# Fitting an antibody to the strands of CsgC

The starting design is an antibody Fv that lies across the strands of CsgC, a curli assembly protein from Enterobacteriaceae.

Target: MYTMVLLAALSNQIVFDAQQQGSVWTVVPQVLLAQDCECQIQVEAVRKGSSGNSNTRQRSQAHIKGNAPFQVSRLAINVEPGDDLIIKVSVSDGKTVNLTQQWSPPGTL

Starting design: VH: QVQLQQSGAELVRPGTSVKISCKASGYSITNFFLGWVKQRPGHGLEWIGDIFLGLGVANYNEKFKGKATLTADTSSSTAYMQLSSLTSEDSAVYFCATDEFLGDYWGQGTTLTVSS VL: DIQMTQSSSSFSVSLGDRTTITCKASEDINKNVAWFQQKPGNAPRLLISGSGFLQTGVPSRFSGSGSGKDYTLSITSLQTEDVATYYCQQIRKGPWTFGGGTKLEIK

Computed backbone of the complex, before any changes:
Amino acid sequence: MYTMVLLAALSNQIVFDAQQQGSVWTVVPQVLLAQDCECQIQVEAVRKGSSGNSNTRQRSQAHIKGNAPFQVSRLAINVEPGDDLIIKVSVSDGKTVNLTQQWSPPGTL
Amino acid sequence: QVQLQQSGAELVRPGTSVKISCKASGYSITNFFLGWVKQRPGHGLEWIGDIFLGLGVANYNEKFKGKATLTADTSSSTAYMQLSSLTSEDSAVYFCATDEFLGDYWGQGTTLTVSS
Amino acid sequence: DIQMTQSSSSFSVSLGDRTTITCKASEDINKNVAWFQQKPGNAPRLLISGSGFLQTGVPSRFSGSGSGKDYTLSITSLQTEDVATYYCQQIRKGPWTFGGGTKLEIK
Repeated sequence: MYTMVLLAALSNQIVFDAQQQGSVWTVVPQVLLAQDCECQIQVEAVRKGSSGNSNTRQRSQAHIKGNAPFQVSRLAINVEPGDDLIIKVSVSDGKTVNLTQQWSPPGTL
Repeated sequence: QVQLQQSGAELVRPGTSVKISCKASGYSITNFFLGWVKQRPGHGLEWIGDIFLGLGVANYNEKFKGKATLTADTSSSTAYMQLSSLTSEDSAVYFCATDEFLGDYWGQGTTLTVSS
Repeated sequence: DIQMTQSSSSFSVSLGDRTTITCKASEDINKNVAWFQQKPGNAPRLLISGSGFLQTGVPSRFSGSGSGKDYTLSITSLQTEDVATYYCQQIRKGPWTFGGGTKLEIK
């Protein structure tokens, strides 16, 4: 029951903690780094749907402590059937750290 | 390495429309925002809007709503900006650009001249 | 929209001098500023992302600093290739607005 947690603690990565309640997805991107980072973080959320489109992009600077999960943000996004949603997270220190990962609801795209 | 190649210079009359292209090449460019920037001599840089190539979803500076229309063709990795109801105020150099942390890539610019 | 103000439109500076270019945001942008260099006939070049993240290939004589609403780009030992126009941009919240630019010239 703890095998996946142990593996995640050993590499630089971005993982998405996502939960659905009705048509609303709550998505929490988490950053795990092997060492401390003064990093710039970008979060992009792009939704294409019958009720309209949305496109948001936010940047921040953060001190990310090594070997501890860092919560980037908490996104709550309404997703109707047939909608497309992409959440992209990028993390960089302008040197050795350069991570990008994206997430979409299961069964989309 | 993303490369952005813009369409050539345009000389057009007032009241017409023009469509400027920006072809992206590189890795999975469908997951990039492609931004558009206007530059007139003496007026600096103005952000027009951007488009997410993968979904064709655009976001606009309110100043350019109704003037600019951003579209994308994902199969050719090409973004387009159409400028409508052209006036001399639209004469400028227009740039497309990506916004990646370590690799902010710009097209070469497209000069638009609106002349009667 | 967040307004970005560069109070000086031009400076004349001597080679080897230290110079600073300032930029003021209309609201707190939490160090979310970018600095660009542009030479005539070229596209802008990103120098610094965030308040201090120097881009690859940019000389170490360039640095950025600031917080809240007030930001600076510093050049310590001006070189001839640094003659250009410099723009700040806020990258906190769309629309991504630019400052009016500051032109550096050599005396």

Numbering is sequential along each chain, not by an antibody scheme. Heavy F33, F52, L55 and V57 gather around target V46, and heavy D50 pairs with target R57. Heavy F101 and light F53 both rest against target Q40.

All structures and binding effects here are computed predictions, not laboratory measurements. Each mutant is compared with the parent sequence, the best design up to that point.

## The target's arginines and I86

What happens with I to L at position 91 of the light chain?

Result: Predicted binding is greatly improved. Leucine keeps the packing on target R59 and adds a backbone hydrogen bond to it. Light G50 gains hydrogen bonds to target Q40 and Q61, and heavy N59 to target N55, suggesting that the whole Fv settles differently. This becomes the parent sequence.

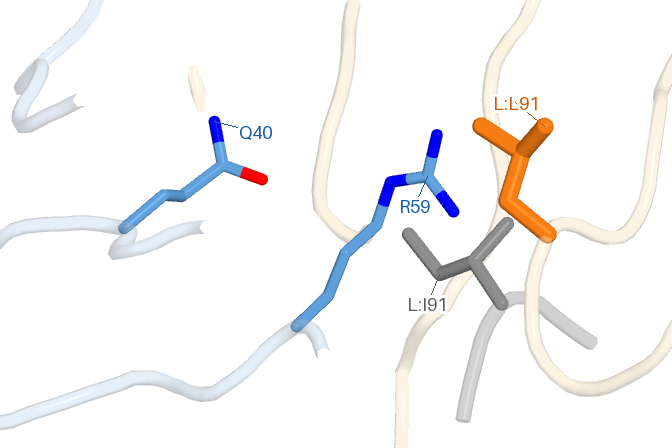
Light I to L at position 91 near target Q40 and R59, with the old side chain gray, the new one orange and target residues blue. Only one of the repeated predictions is pictured each time, with dashes for its possible hydrogen bonds; the description keeps to bonds found in a majority of the models.

What about N to Y at position 31 with D to E at 99, both heavy?

Result: The mutant is predicted to bind better. Y31 trades contact with target Q102 for packing on I86. The longer E99 forms a salt bridge with target R57, whereas aspartate sat near the like-charged E44. Heavy E100 also gains a salt bridge to target K88. Either edit could be responsible, and both carry forward.

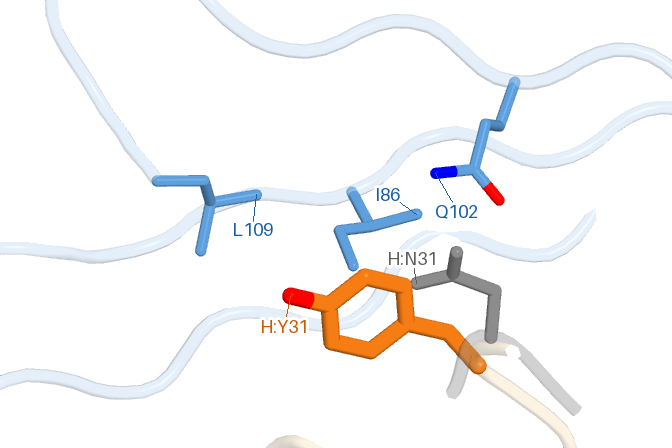
Heavy N to Y at position 31, with target I86, Q102 and L109.

How does heavy Y to S at position 31 fare?

Result: Computed binding goes down sharply. Serine keeps the backbone hydrogen bond to target K88 but no longer reaches I86, so covering that hydrophobic side chain probably matters. Tyrosine stays.

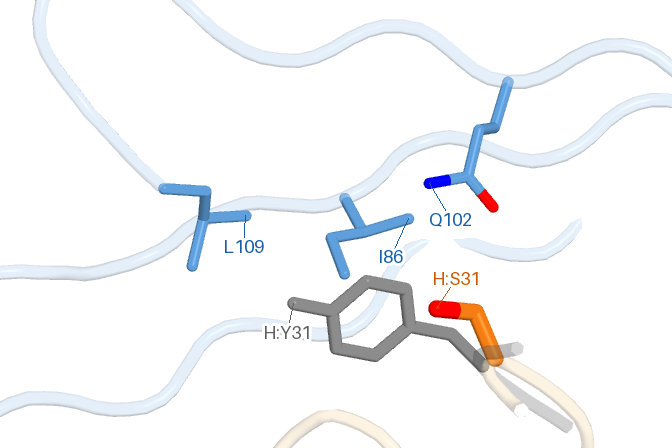
Heavy Y to S at position 31, beside target I86, Q102 and L109.

## Around target Q40 and S92

What if heavy V to I at position 57 and F to Y at 101 join light F to D at 53 and L to F at 91?

Result: Predicted binding is greatly reduced. The model cannot place this mutant reliably, so its contacts are unknown and no single edit can be blamed. The parent sequence stands.

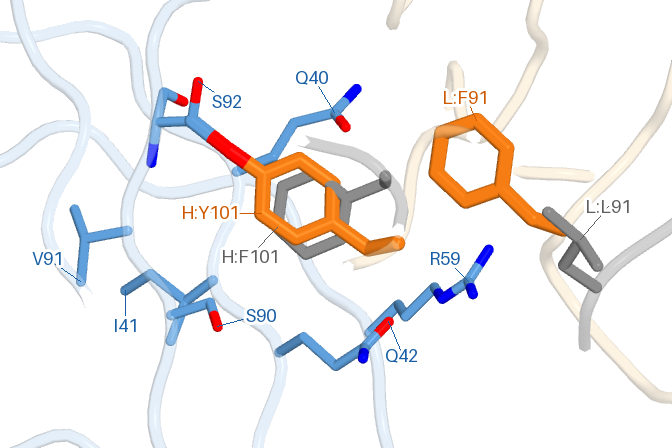
Heavy F to Y at position 101 and light L to F at 91, with target Q40, Q42, R59 and S92.

What does heavy L to F at position 102 do?

Result: Predicted binding is essentially unchanged. The ring lies against target S90, S92 and N98 as leucine does, apparently adding little. The edit is not kept.

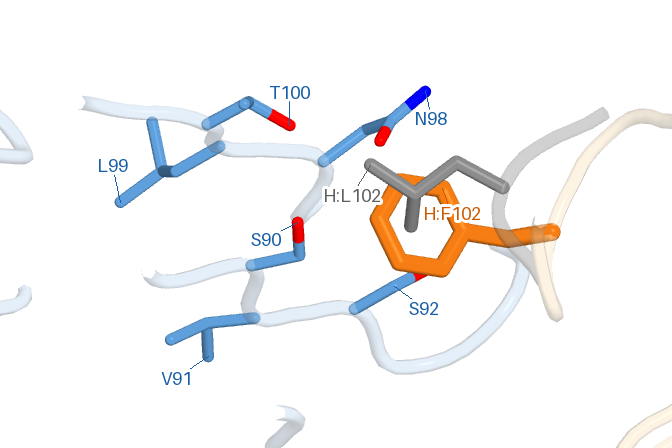
Heavy L to F at position 102, near target S90, S92 and N98.

How about four heavy edits: Y to M at position 31, F to L at 32, E to P at 100 and F to V at 101?

Result: The predicted effect is strongly negative. M31 still covers target I86, and position 32 still only grazes K88. But proline gives up the K88 salt bridge, and the short valine keeps only Q42 from a patch spanning target Q40 to S92. Both losses are plausible causes, and the mutant is dropped.

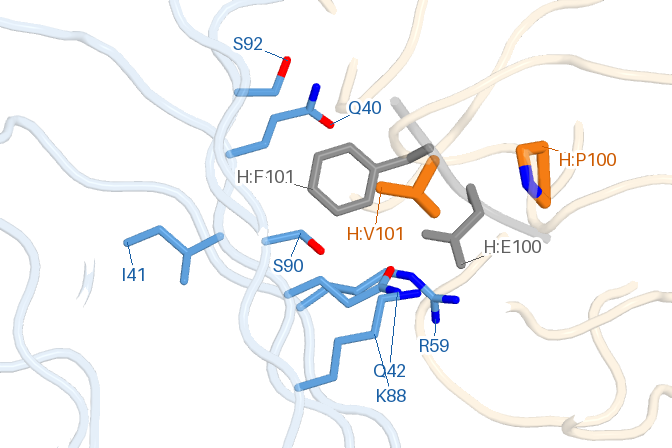
Heavy F to V at position 101 and E to P at 100, with target Q40, Q42, K88 and S92.

What follows from light F to N at position 53?

Result: This edit is predicted to destabilize the complex severely. Phenylalanine spreads over target E38, C39, Q40, Q61 and D93, while asparagine reaches only D93. Even polar residues offer flat surfaces and methylene groups for a ring to cover, which may be its value here. Phenylalanine stays.

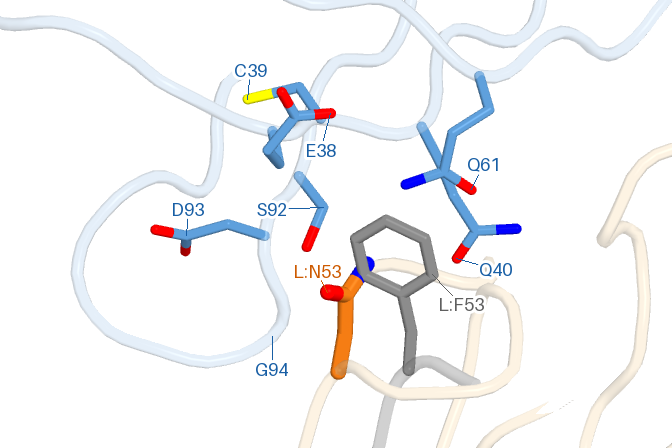
Light F to N at position 53, with target E38, C39, Q40, Q61 and D93.

And heavy F to L at position 101 with L to F at 102?

Result: Computed binding holds about level. L101 retains most of the old packing, including target Q40 to Q42, while F102 covers S92, G94 and N98. The ring can apparently sit at either position. The parent sequence remains.

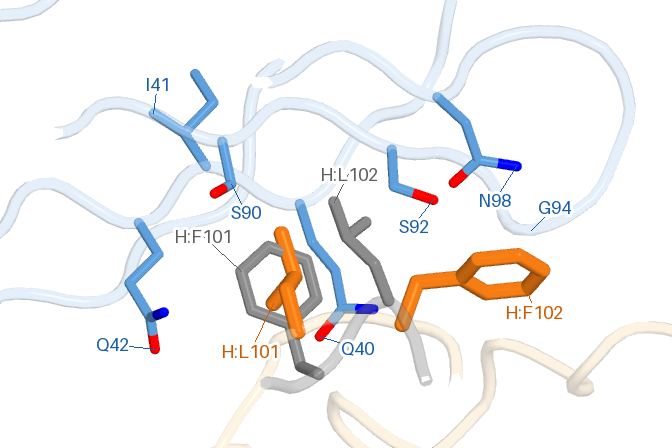
Heavy F to L at position 101 and L to F at 102, near target Q40, S90, S92 and N98.

## Across the heavy and light loops

What comes of heavy F to R at position 33 and L to F at 102, plus light F to L at 53 and L to N at 91?

Result: The mutant is predicted to bind much worse. R33 pairs with target E44, but leaves V46 and puts positive charge beside R57. Light L53 keeps only target D93, light N91 loses the backbone bond to R59, and heavy F102 keeps only S92. A new salt bridge seems insufficient to offset this, and nothing is kept.

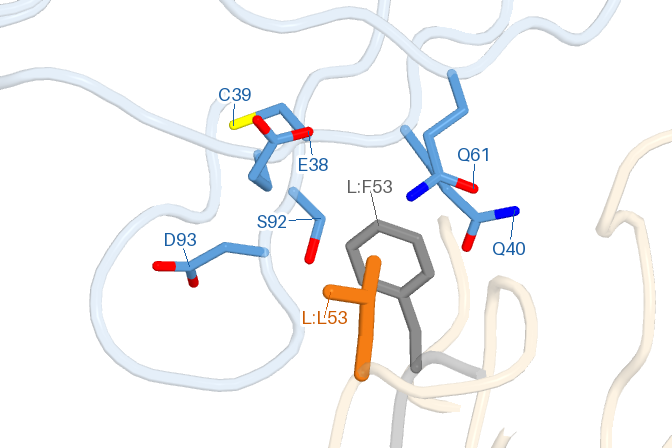
Light F to L at position 53, with target E38, Q40, Q61 and D93.

What about heavy F to W at position 33 and F to I at 52, with light S to N at 49 and F to V at 53?

Result: Predicted binding falls steeply. Heavy W33 hydrogen-bonds to target E44 but leaves V46, and heavy I52 loses both V46 and I86. Light N49 switches its hydrogen bond from target Q40 to R59, while light V53 merely brushes the surface. Lost ring packing is a likely cause, and the mutant is set aside.

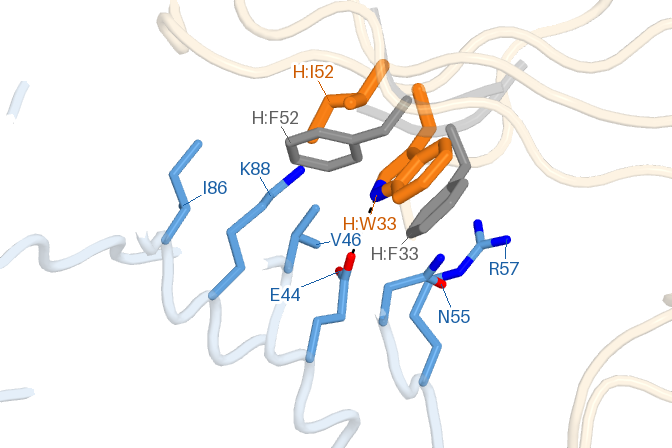
Heavy F to W at position 33 and F to I at 52, around target E44, V46, R57 and I86.

How do heavy G to A at position 54, F to L at 101 and L to F at 102 fare with light W to Y at 96?

Result: Computed binding goes up. Light Y96 still packs on target R57 and adds a hydrogen bond, and heavy A54 just reaches I86. Heavy L101 and the E100 backbone now engage target R59, which light L91 releases. The 101/102 pair was neutral alone, so the other edits probably contribute, though neither is isolated. This is the new parent sequence.

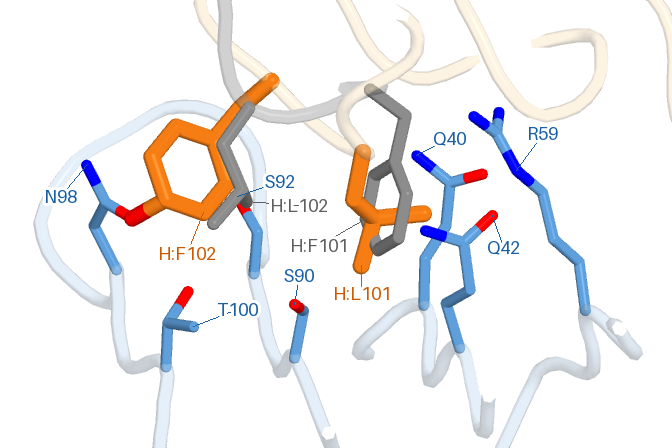
Heavy F to L at position 101 and L to F at 102, with target Q40, R59, S92 and N98.

## Near target G94, E44 and Q61

What does light L to A at position 54 do?

Result: Predicted binding is about the same. Either side chain only skims target G94, so there seems little to lose. Leucine stays.

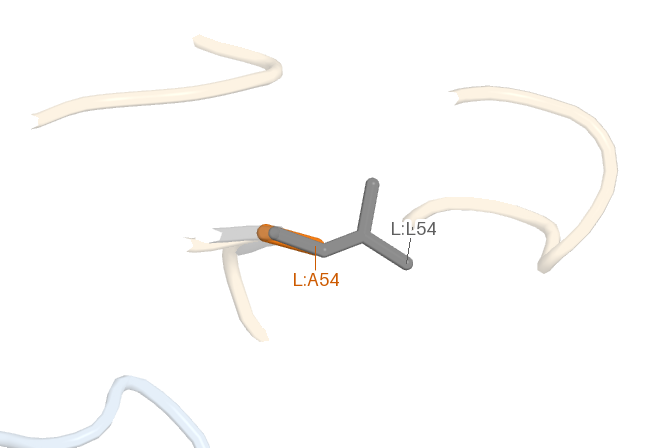
Light L to A at position 54, with no target residue near enough to draw.

What if that edit comes with light T to S at position 56, and heavy F to Y at 52 and E to L at 100?

Result: Computed binding drops substantially. Heavy L100 loses the salt bridge to target K88 and the backbone bond to R59. Heavy Y52 keeps V46 but loses I86, and light S56 no longer bonds to G94. These are likelier causes than A54, which was neutral alone. The mutant is discarded.

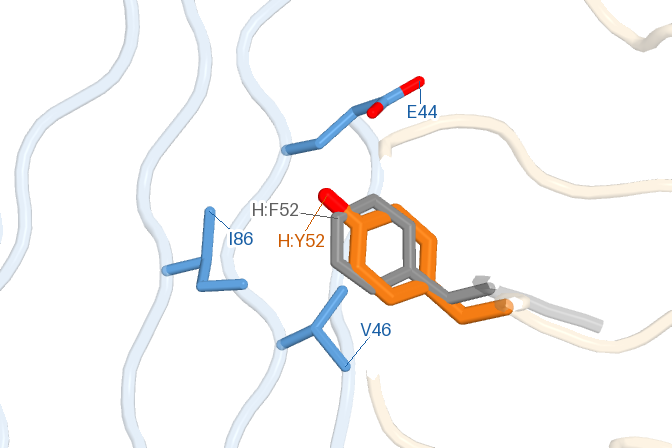
Heavy F to Y at position 52, near target E44, V46 and I86.

How about heavy T to R at position 30, F to W at 33 and A to G at 54, with light V to L at 33?

Result: The predicted effect is roughly neutral. Heavy R30, heavy G54 and light L33 make no lasting target contact. Heavy W33 bonds to target E44, while heavy E100 and light Y96 lose their hydrogen bonds to the target arginines. Gains and losses may cancel, and the parent sequence stands.

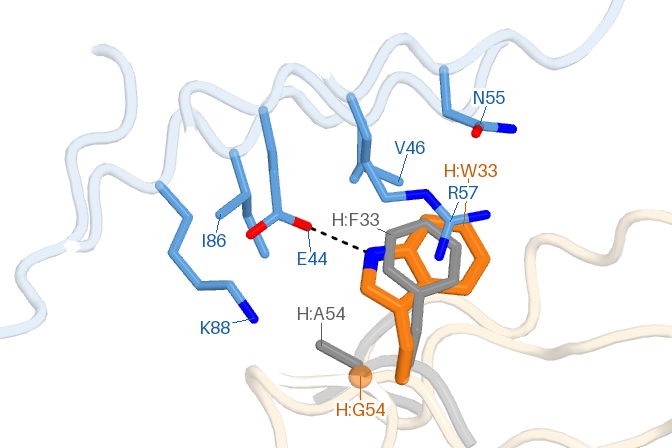
Heavy F to W at position 33 and A to G at 54, with target E44, V46, R57 and I86.

What does heavy F to W at position 33 do alone?

Result: Predicted binding hardly moves. Tryptophan keeps the packing on target V46, N55 and R57, and its ring NH can donate a hydrogen bond to E44. Light Y96 loses its bond to R57, perhaps an even trade. Phenylalanine stays.

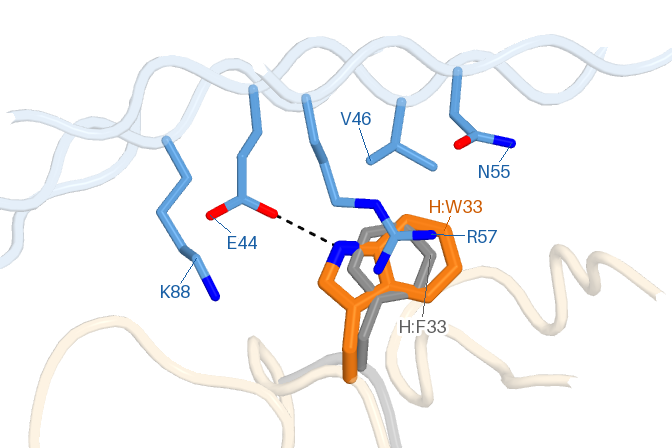
Heavy F to W at position 33, among target E44, V46, N55 and R57.

What about light K to R at position 31?

Result: Computed binding is effectively unchanged. Arginine adds a hydrogen bond to target Q61, but light T56 loses its bond to G94. The edit is not adopted.

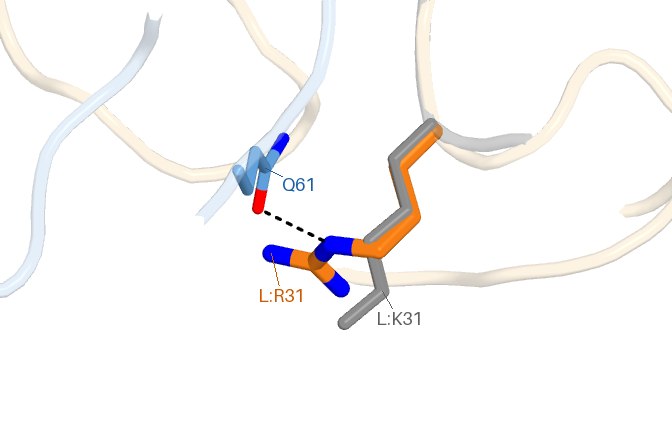
Light K to R at position 31, beside target Q61.

And heavy F to W at position 33 with light K to N at 31?

Result: The mutant is predicted to bind about as well. Heavy W33 again bonds to target E44, while the shorter light N31 scarcely reaches Q61, suggesting that contact matters little. Neither edit is kept.

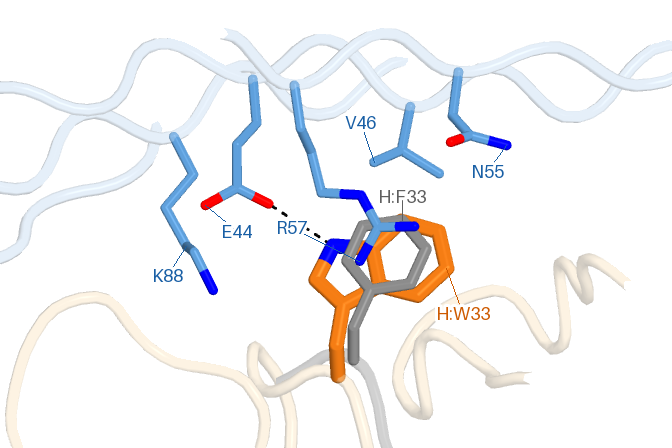
Heavy F to W at position 33, with target E44, V46, N55 and R57.

## What CsgC wants from a binder

The best design overall is predicted to bind far better than the start, with a confidently modelled interface. It carries heavy Y31, A54, E99, L101 and F102, and light L91 and Y96.

Final design: VH: QVQLQQSGAELVRPGTSVKISCKASGYSITYFFLGWVKQRPGHGLEWIGDIFLALGVANYNEKFKGKATLTADTSSSTAYMQLSSLTSEDSAVYFCATEELFGDYWGQGTTLTVSS VL: DIQMTQSSSSFSVSLGDRTTITCKASEDINKNVAWFQQKPGNAPRLLISGSGFLQTGVPSRFSGSGSGKDYTLSITSLQTEDVATYYCQQLRKGPYTFGGGTKLEIK

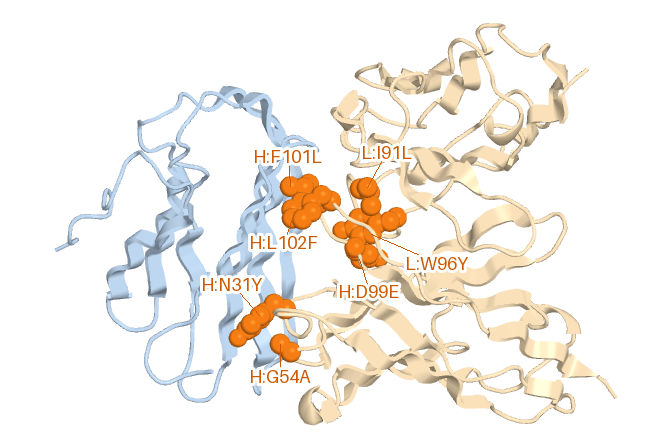
The final complex, with the target pale blue, the binder pale orange and the side chains that differ from the start as orange spheres.

The predictions favor broad side chains lying across the target's strands. The clearest cases are light F53 over target E38 to Q40 and a large heavy residue 31 reaching I86. Heavy 33 accepts phenylalanine or tryptophan, beside F52 on target V46. Heavy 101 and 102 suit leucine and phenylalanine in either order. At light 91, leucine is favored over isoleucine, although its direct contact later disappears.

The favored charges are acidic: heavy D50 and E99 face target R57, with light Y96 alongside, and heavy E100 faces K88. Light 31 and 54 appear tolerant.

Avoid serine at heavy 31 and asparagine at light 53. Shrinking heavy 101 to valine, replacing heavy F52 or E100, and placing arginine beside target R57 also look risky, though that evidence comes only from combined edits.